# Reading an Interface Edit by Edit: A Nanobody Against a DUF4387 Domain-Containing Protein

The target is a DUF4387 domain-containing protein from the Terrabacteria group.

Target sequence: MNTIEQTVKYIRSKNAGPFWLTIDAFCNSAEDTRKVADAFEREREFIAHTYKVKPEDILVFCLNDIQVAKVSFPRVPIEGSRDERDMHGGQQYVSLLDILC

Starting nanobody sequence: QVQLVESGGGLVQAGGSLRLSCAASGSIFRILSAGWYRQAPGKERELVAAINNYNITAYADSVKGRFTISRDNAKNTVYLQMNSLKPEDTAVYYCNFVVLEIIGGSMDMFEYWGKGTPVTVSS

Predicted structure:
Amino acid sequence: MNTIEQTVKYIRSKNAGPFWLTIDAFCNSAEDTRKVADAFEREREFIAHTYKVKPEDILVFCLNDIQVAKVSFPRVPIEGSRDERDMHGGQQYVSLLDILC
Amino acid sequence: QVQLVESGGGLVQAGGSLRLSCAASGSIFRILSAGWYRQAPGKERELVAAINNYNITAYADSVKGRFTISRDNAKNTVYLQMNSLKPEDTAVYYCNFVVLEIIGGSMDMFEYWGKGTPVTVSS
Repeated sequence: MNTIEQTVKYIRSKNAGPFWLTIDAFCNSAEDTRKVADAFEREREFIAHTYKVKPEDILVFCLNDIQVAKVSFPRVPIEGSRDERDMHGGQQYVSLLDILC
Repeated sequence: QVQLVESGGGLVQAGGSLRLSCAASGSIFRILSAGWYRQAPGKERELVAAINNYNITAYADSVKGRFTISRDNAKNTVYLQMNSLKPEDTAVYYCNFVVLEIIGGSMDMFEYWGKGTPVTVSS
């Protein structure tokens, strides 16, 4: 068994509008894409706890054609208005790197 | 593919009102959020108002109480009612949609931006 970090080509996170955070895992094969997507689905409760969201609000995508496994969830906008870019949001994937797949 | 059509901008006197609309067309499985950003000359683009698929809203502090966001899901359209306009509201307003689409049997999440609609508030 390998971690997500050991399995993916690279991984990133980004905001999608003011409510959603998206984490993209770029994989080396369709097999690895499925493994990572299945790991996201299996660890739904861990992800929910980590990001303070409801498990049922987490969306998991397995995009075999482009070899991307994606997990997205809503986040509450941070007090003080919209920022041009949330640096914390850009590194939110770090908490997922040790997930076994 | 999704395209956004913005309308409702223009020139208005301070204290006046405008209603912006933004209609999304194309193959949309579900709208996850929609809203408006604005950018004044020499400034960074900022969130003005947004609404998600549960009707939870977010507003910039500078527009709270004056602007109201709403949506019509049957028309895939979001509206921004702008009341009590001030010269500092002058900007180009861009609509933003986050949607789910099904492409080639696969569901994915996409973000779209309108081309922008100018709003000028004169004193």

The structures and binding effects described here are all model predictions, and experiments might show something different.

## 1. S33A

S33A, an edit in CDR1 of the starting design, was predicted to impair binding severely, so the starting design remained the best design so far. Residues are counted sequentially along each chain, not by an antibody scheme. The binder's Ser33 had packed against the target's Phe19. With alanine there, the model found no placement it could trust. Alanine lacks only serine's hydroxyl, and the packing contact alone does not explain so large an effect.

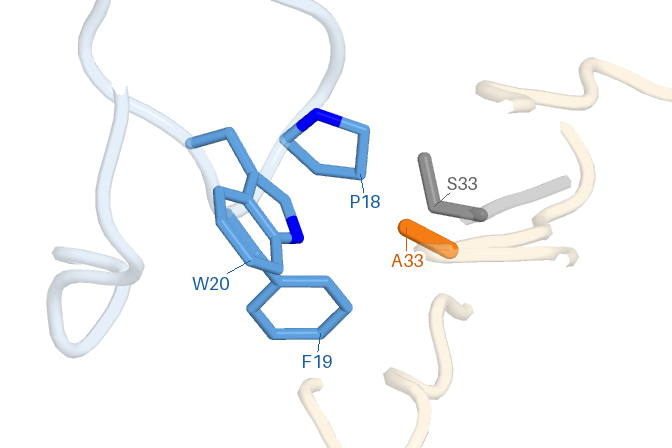
S33A in close-up, with the old side chain in gray, the new one in orange, and the target's Pro18, Phe19 and Trp20 in blue. These views use one predicted model apiece and draw its polar contacts as dashes; the text goes by what most predictions agree on, which may be fewer bonds.

## 2. M109L

M109L, in CDR3, was predicted to be beneficial, and this design became the best design so far. The binder's Met109 had touched the target's Trp20, Phe61 and Ser72, whereas Leu109 kept only the packing on Phe61. Leucine is still hydrophobic, which suits an aromatic neighbor, but the narrower set of contacts does not explain the gain.

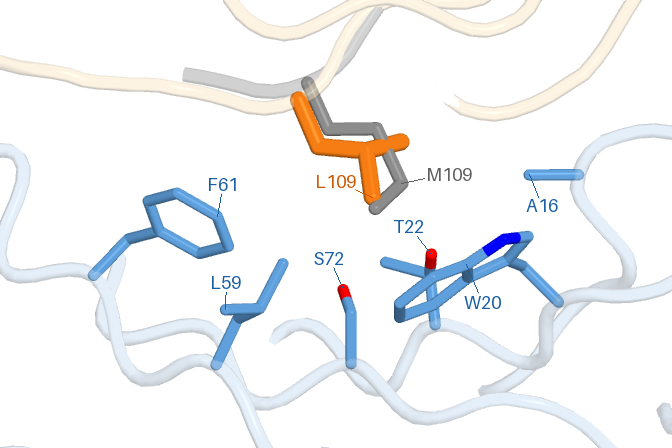
M109L in close-up, with target residues including Trp20, Phe61 and Ser72.

## 3. S33Y/I51S/M107F

With S33Y/I51S/M107F, computed binding went down sharply, and none of the three edits was kept. Before them, the binder's Ser33 packed on the target's Phe19, Ile51 lay at the edge of the same residue, and Met107 made slight contact with Phe61 and Leu63. Afterwards the model could not place the binder reliably. Tyrosine is much bulkier than serine and may not have fitted, but the trial cannot separate its effect from those of the other two edits.

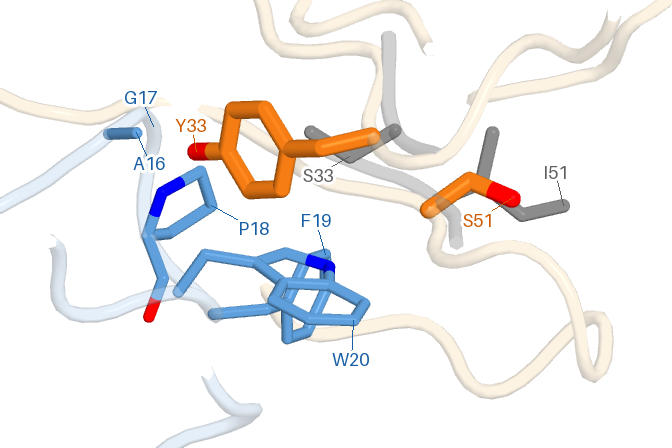
S33Y and I51S, with the variant laid onto the earlier design's pose, near the target's Phe19 and Trp20.

## 4. A50W/L100I/E111D

A50W/L100I/E111D was predicted to be strongly deleterious, and the best design so far stood unchanged. In that design, the binder's Ala50 (CDR2) packed on the target's Pro18 and Phe19, and Leu100 (CDR3) on Leu59 and Phe61. Glu111 (CDR3) packed on Ala16 and hydrogen-bonded to the backbone of Gly17. The variant had no dependable pose. Tryptophan is far larger than alanine, so crowding at position 50 is one possible reason, though any of the edits could have contributed.

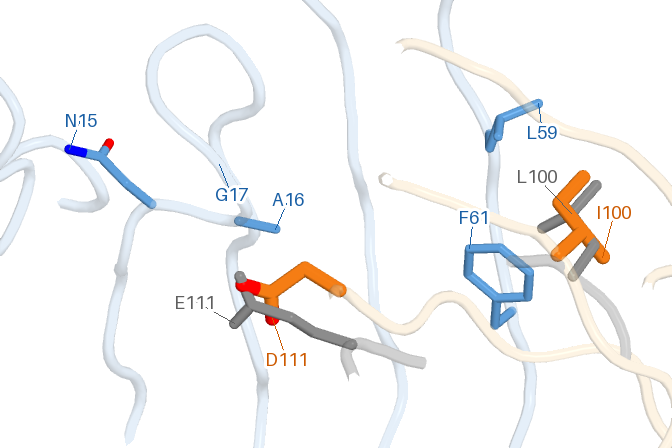
E111D and L100I in close-up, with target residues including Gly17, Leu59 and Phe61.

## 5. L32P

The model rated L32P, in CDR1, much less likely to bind, and the edit was dropped. The binder's Leu32 had packed on the target's Trp20, and with proline the predicted complex lost its confident arrangement. Proline has a smaller side chain and restricts the backbone, and either property may have cost the loop its hold on the tryptophan.

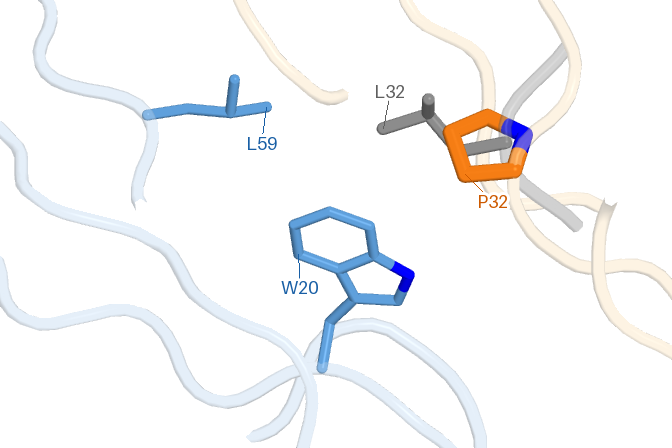
L32P in close-up, with the target's Trp20 and Leu59.

## 6. D108K

D108K, in CDR3, was predicted to impair binding by a large margin, and it was not carried forward. The binder's Asp108 had packed on the target's Leu63 and formed a salt bridge with its Lys70. Lysine reverses the charge, and the model then gave no trustworthy pose. The likely reason is simple: two positive charges repel where an opposite pair had attracted.

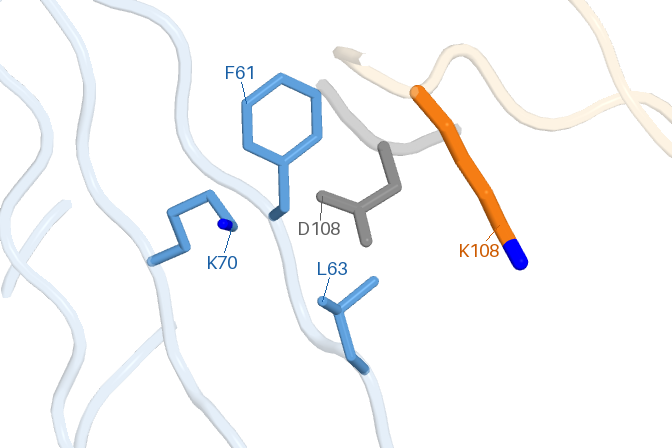
D108K in close-up, with the target's Phe61, Leu63 and Lys70.

## 7. A58L

For A58L, in CDR2, computed binding went up, and the edit was carried forward into a new best design so far. The binder's Ala58 had packed only on the target's Phe19, while Leu58 reached Pro18, Phe19 and Pro77. The larger hydrophobic side chain probably helped by covering more of this nonpolar patch.

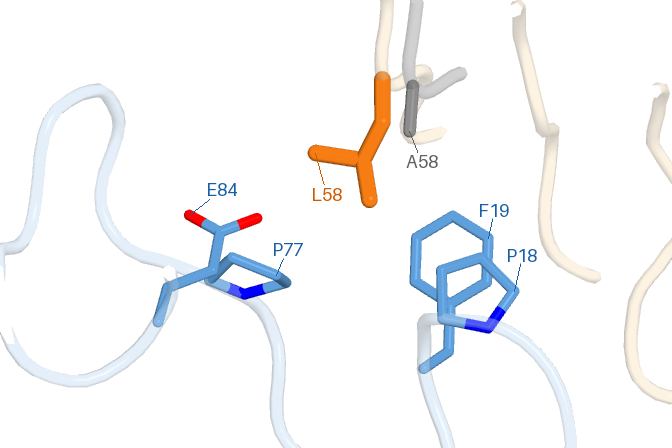
A58L in close-up, with target residues including Pro18, Phe19 and Pro77.

## 8. I56V/M107I/L109M

I56V/M107I/L109M was predicted to be severely deleterious, leaving the best design so far in place. The binder's Ile56 had packed on the target's Val76, but Val56 only grazed Phe19. At position 107, firm packing on Phe61 weakened to a marginal contact with Phe61 and Leu63. Position 109 returned to methionine, exchanging its contact with Phe61 for one with Ser72 while staying on Trp20. Weaker hydrophobic contact may underlie the drop, but the three edits cannot be told apart.

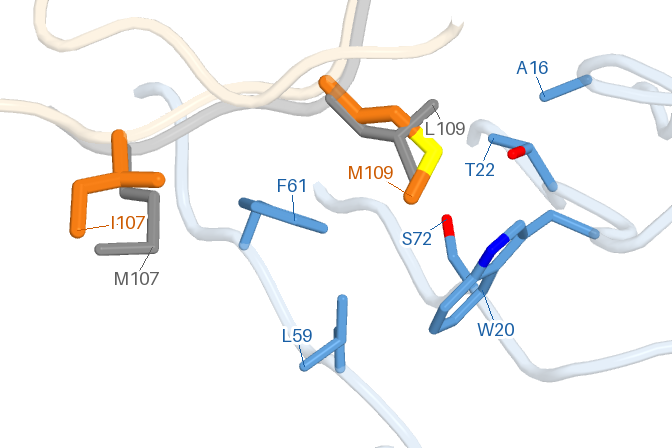
L109M and M107I in close-up, with target residues including Trp20, Phe61 and Ser72.

## 9. L32A

L32A was predicted to impair binding greatly, and leucine stayed at position 32. The binder's Leu32 had packed on the target's Trp20, and its replacement left the model without a confident pose. Alanine is hydrophobic but small, so it probably offered the broad tryptophan too little surface.

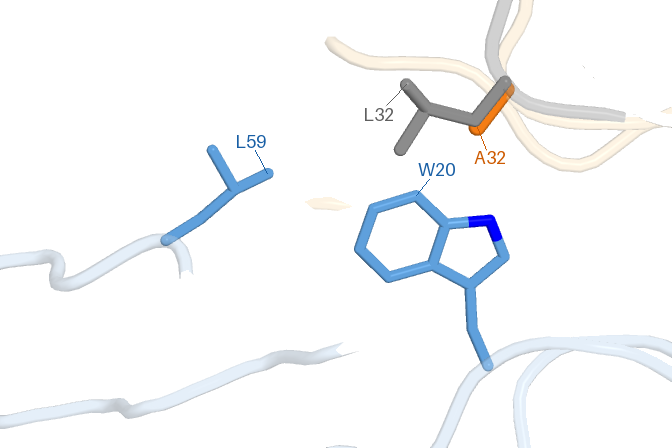
L32A in close-up, with the target's Trp20 and Leu59.

## 10. M107S

M107S, tried alone in CDR3, made the design less likely to bind, by the model, and it was not kept. The binder's Met107 had packed on the target's Phe61, whereas Ser107 made only weak contact with Phe61 and Leu63. Serine is smaller and more polar than methionine, which may account for the poorer hold on an aromatic ring.

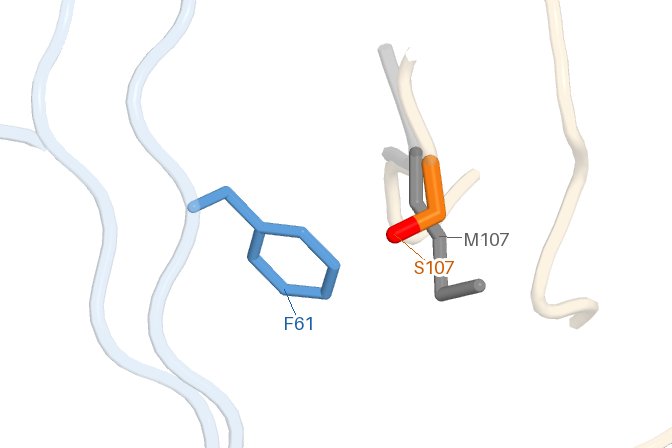
M107S in close-up, with the target's Phe61.

## 11. L32Q/L58F/E111D

With L32Q/L58F/E111D, computed binding fell a long way, and the best design so far was unchanged. The binder's Leu32 had packed on the target's Trp20, and Leu58 on Pro18, Phe19 and Pro77. Glu111 had touched Ala16 and hydrogen-bonded to the backbone of Gly17. None of these contacts could be confidently placed afterwards. Glutamine's polar side chain seems a poor match for tryptophan, but the loss cannot be assigned to one edit.

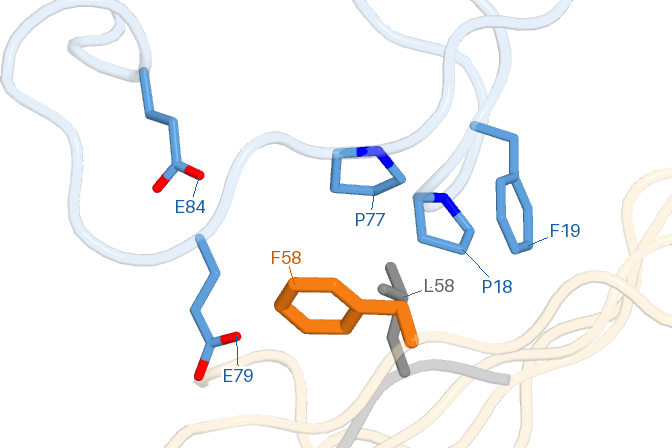
L58F in close-up, with target residues including Pro18, Phe19 and Pro77.

## 12. L100V/M107S/F110N

L100V/M107S/F110N, all in CDR3, was predicted to improve binding, and all three edits entered the new best design so far. The binder's Val100 kept Leu100's packing on the target's Phe61 but lost Leu59. Ser107 packed on Phe61, as Met107 had. Position 110 had no steady target contact before or after. Since M107S alone had been predicted to do harm, the benefit presumably depended on one or both of its companions, but the contacts do not show how.

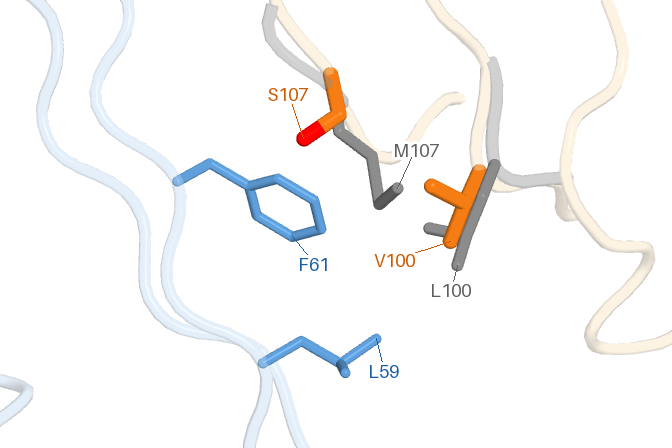
L100V and M107S in close-up, with the target's Leu59 and Phe61.

## 13. R30K/L32I/I51E

R30K/L32I/I51E was predicted to be deleterious, and none of it was retained. The binder's Ile32 still packed on the target's Trp20 and added a hydrogen bond to it through its own backbone. Tyr54 gained contacts with Asp57 and Pro74. Against that, Ser33 lost Phe19, Leu58 lost Pro18, and position 30 gave up a slight contact with Leu59. Glu51 stayed at the edge of Phe19, where a charged group may be less welcome than isoleucine, though its share of the loss is unknown.

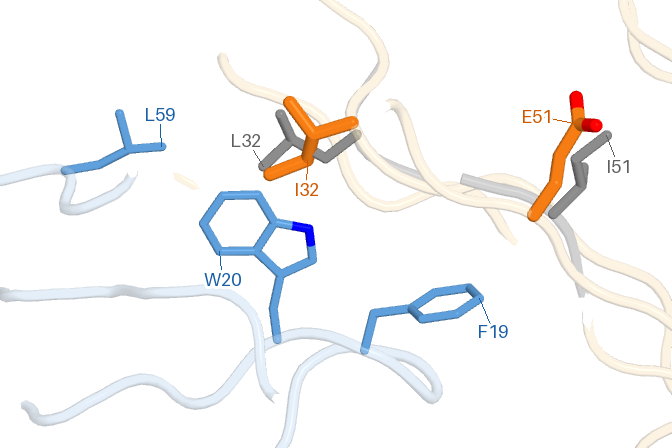
L32I and I51E in close-up, with the target's Phe19, Trp20 and Leu59.

## 14. R30A/L32Y/Y54F

By the model, R30A/L32Y/Y54F was less likely to bind, so the best design so far held its place. The binder's Tyr32 packed on both the target's Trp20 and Leu59, more than Leu32 had managed. Ala30 lost Arg30's faint contact with Leu59, and Phe54 remained only marginally near Asp57. The added packing did not bring a predicted gain, and the contacts do not explain why.

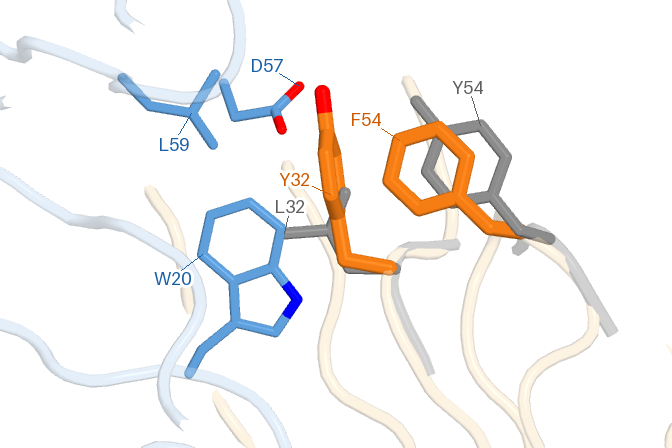
L32Y and Y54F in close-up, with the target's Trp20, Asp57 and Leu59.

## 15. N52T/L58V/L109E

N52T/L58V/L109E was predicted to impair binding drastically, and all three edits were discarded. The binder's Asn52 had packed on the target's Phe19, and Leu58 on Pro18, Phe19, Pro77 and Glu79. Leu109 had packed on Phe61, with its backbone hydrogen-bonded to Lys70. The variant had no reliable pose. Glutamate's charge is poorly suited to packing on phenylalanine, a plausible but unisolated cause.

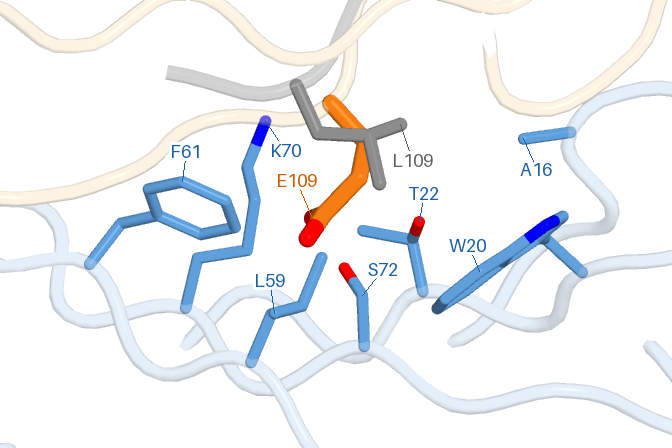
L109E, with the variant laid onto the earlier design's pose, near target residues including Phe61 and Lys70.

## 16. F29L/N53E/Y54K

F29L/N53E/Y54K was predicted to be beneficial, and all three edits were carried into the best design so far. Positions 29 and 53 of the binder had no steady target contact before or after. Tyr54 had lightly touched the target's Asp57, while Lys54 sat close to the target's own Lys54, a pairing of like charges that would normally be unfavorable. The contacts therefore do not explain the gain, and no single edit can be credited.

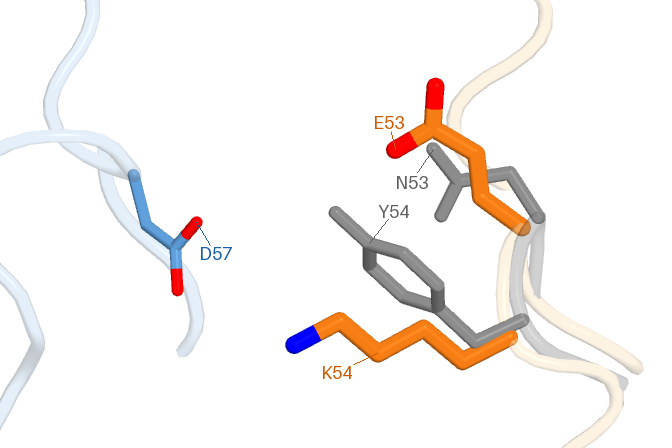
Y54K and N53E in close-up, with the target's Asp57.

## The best design overall

The design from the last trial was the best overall, with a large predicted improvement over the starting nanobody. It carries F29L/N53E/Y54K/A58L/L100V/M107S/M109L/F110N.

Final nanobody sequence: QVQLVESGGGLVQAGGSLRLSCAASGSILRILSAGWYRQAPGKERELVAAINEKNITLYADSVKGRFTISRDNAKNTVYLQMNSLKPEDTAVYYCNFVVVEIIGGSSDLNEYWGKGTPVTVSS

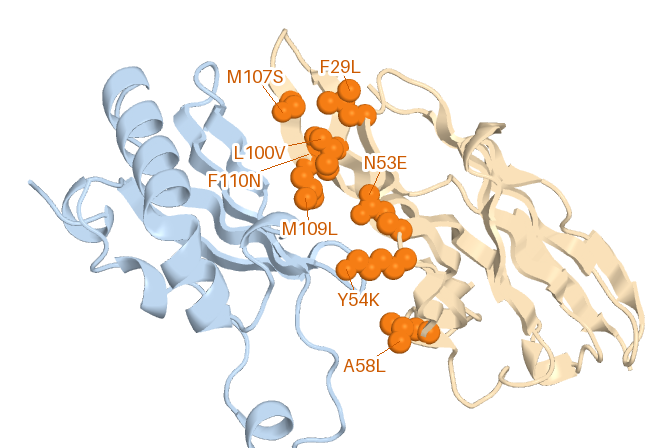
The whole final complex, with the target in pale blue, the binder in pale orange, and the side chains that differ from the start as orange spheres.

## What this target wants from a binder

The predictions favor a mostly hydrophobic surface against the target's Pro18, Phe19, Trp20 and Phe61, anchored by a few well-placed polar groups.

In CDR1, they favor leucine at position 32, facing Trp20. Proline and alanine each failed alone; glutamine, isoleucine and tyrosine failed only in company, so their own effects are less certain. Serine is favored at 33, since even alanine was predicted to be costly.

In CDR2, leucine at 58 beat alanine on its own. Phenylalanine and valine there appeared only in losing combinations. Small Ala50 and polar Asn52 also face Phe19, and the groups that replaced them fared badly.

In CDR3, position 108 needs a negative charge opposite Lys70, and lysine should be avoided. Leucine is favored at 109, where it beat methionine directly; glutamate is a doubtful choice. Glu111 is worth keeping for its hydrogen bond to the backbone of Gly17, as both groups containing the shorter aspartate did poorly. Valine at 100 and serine at 107 belong to the best design, but serine was unfavorable when tried alone in an earlier background, so its value appears to depend on its neighbors.

Leu47 and Val98, which pack on Pro18 and Ala16, were never varied; keeping them hydrophobic is the cautious choice. The gain that came with Lys54 is no general case for placing positive charge beside the target's Lys54.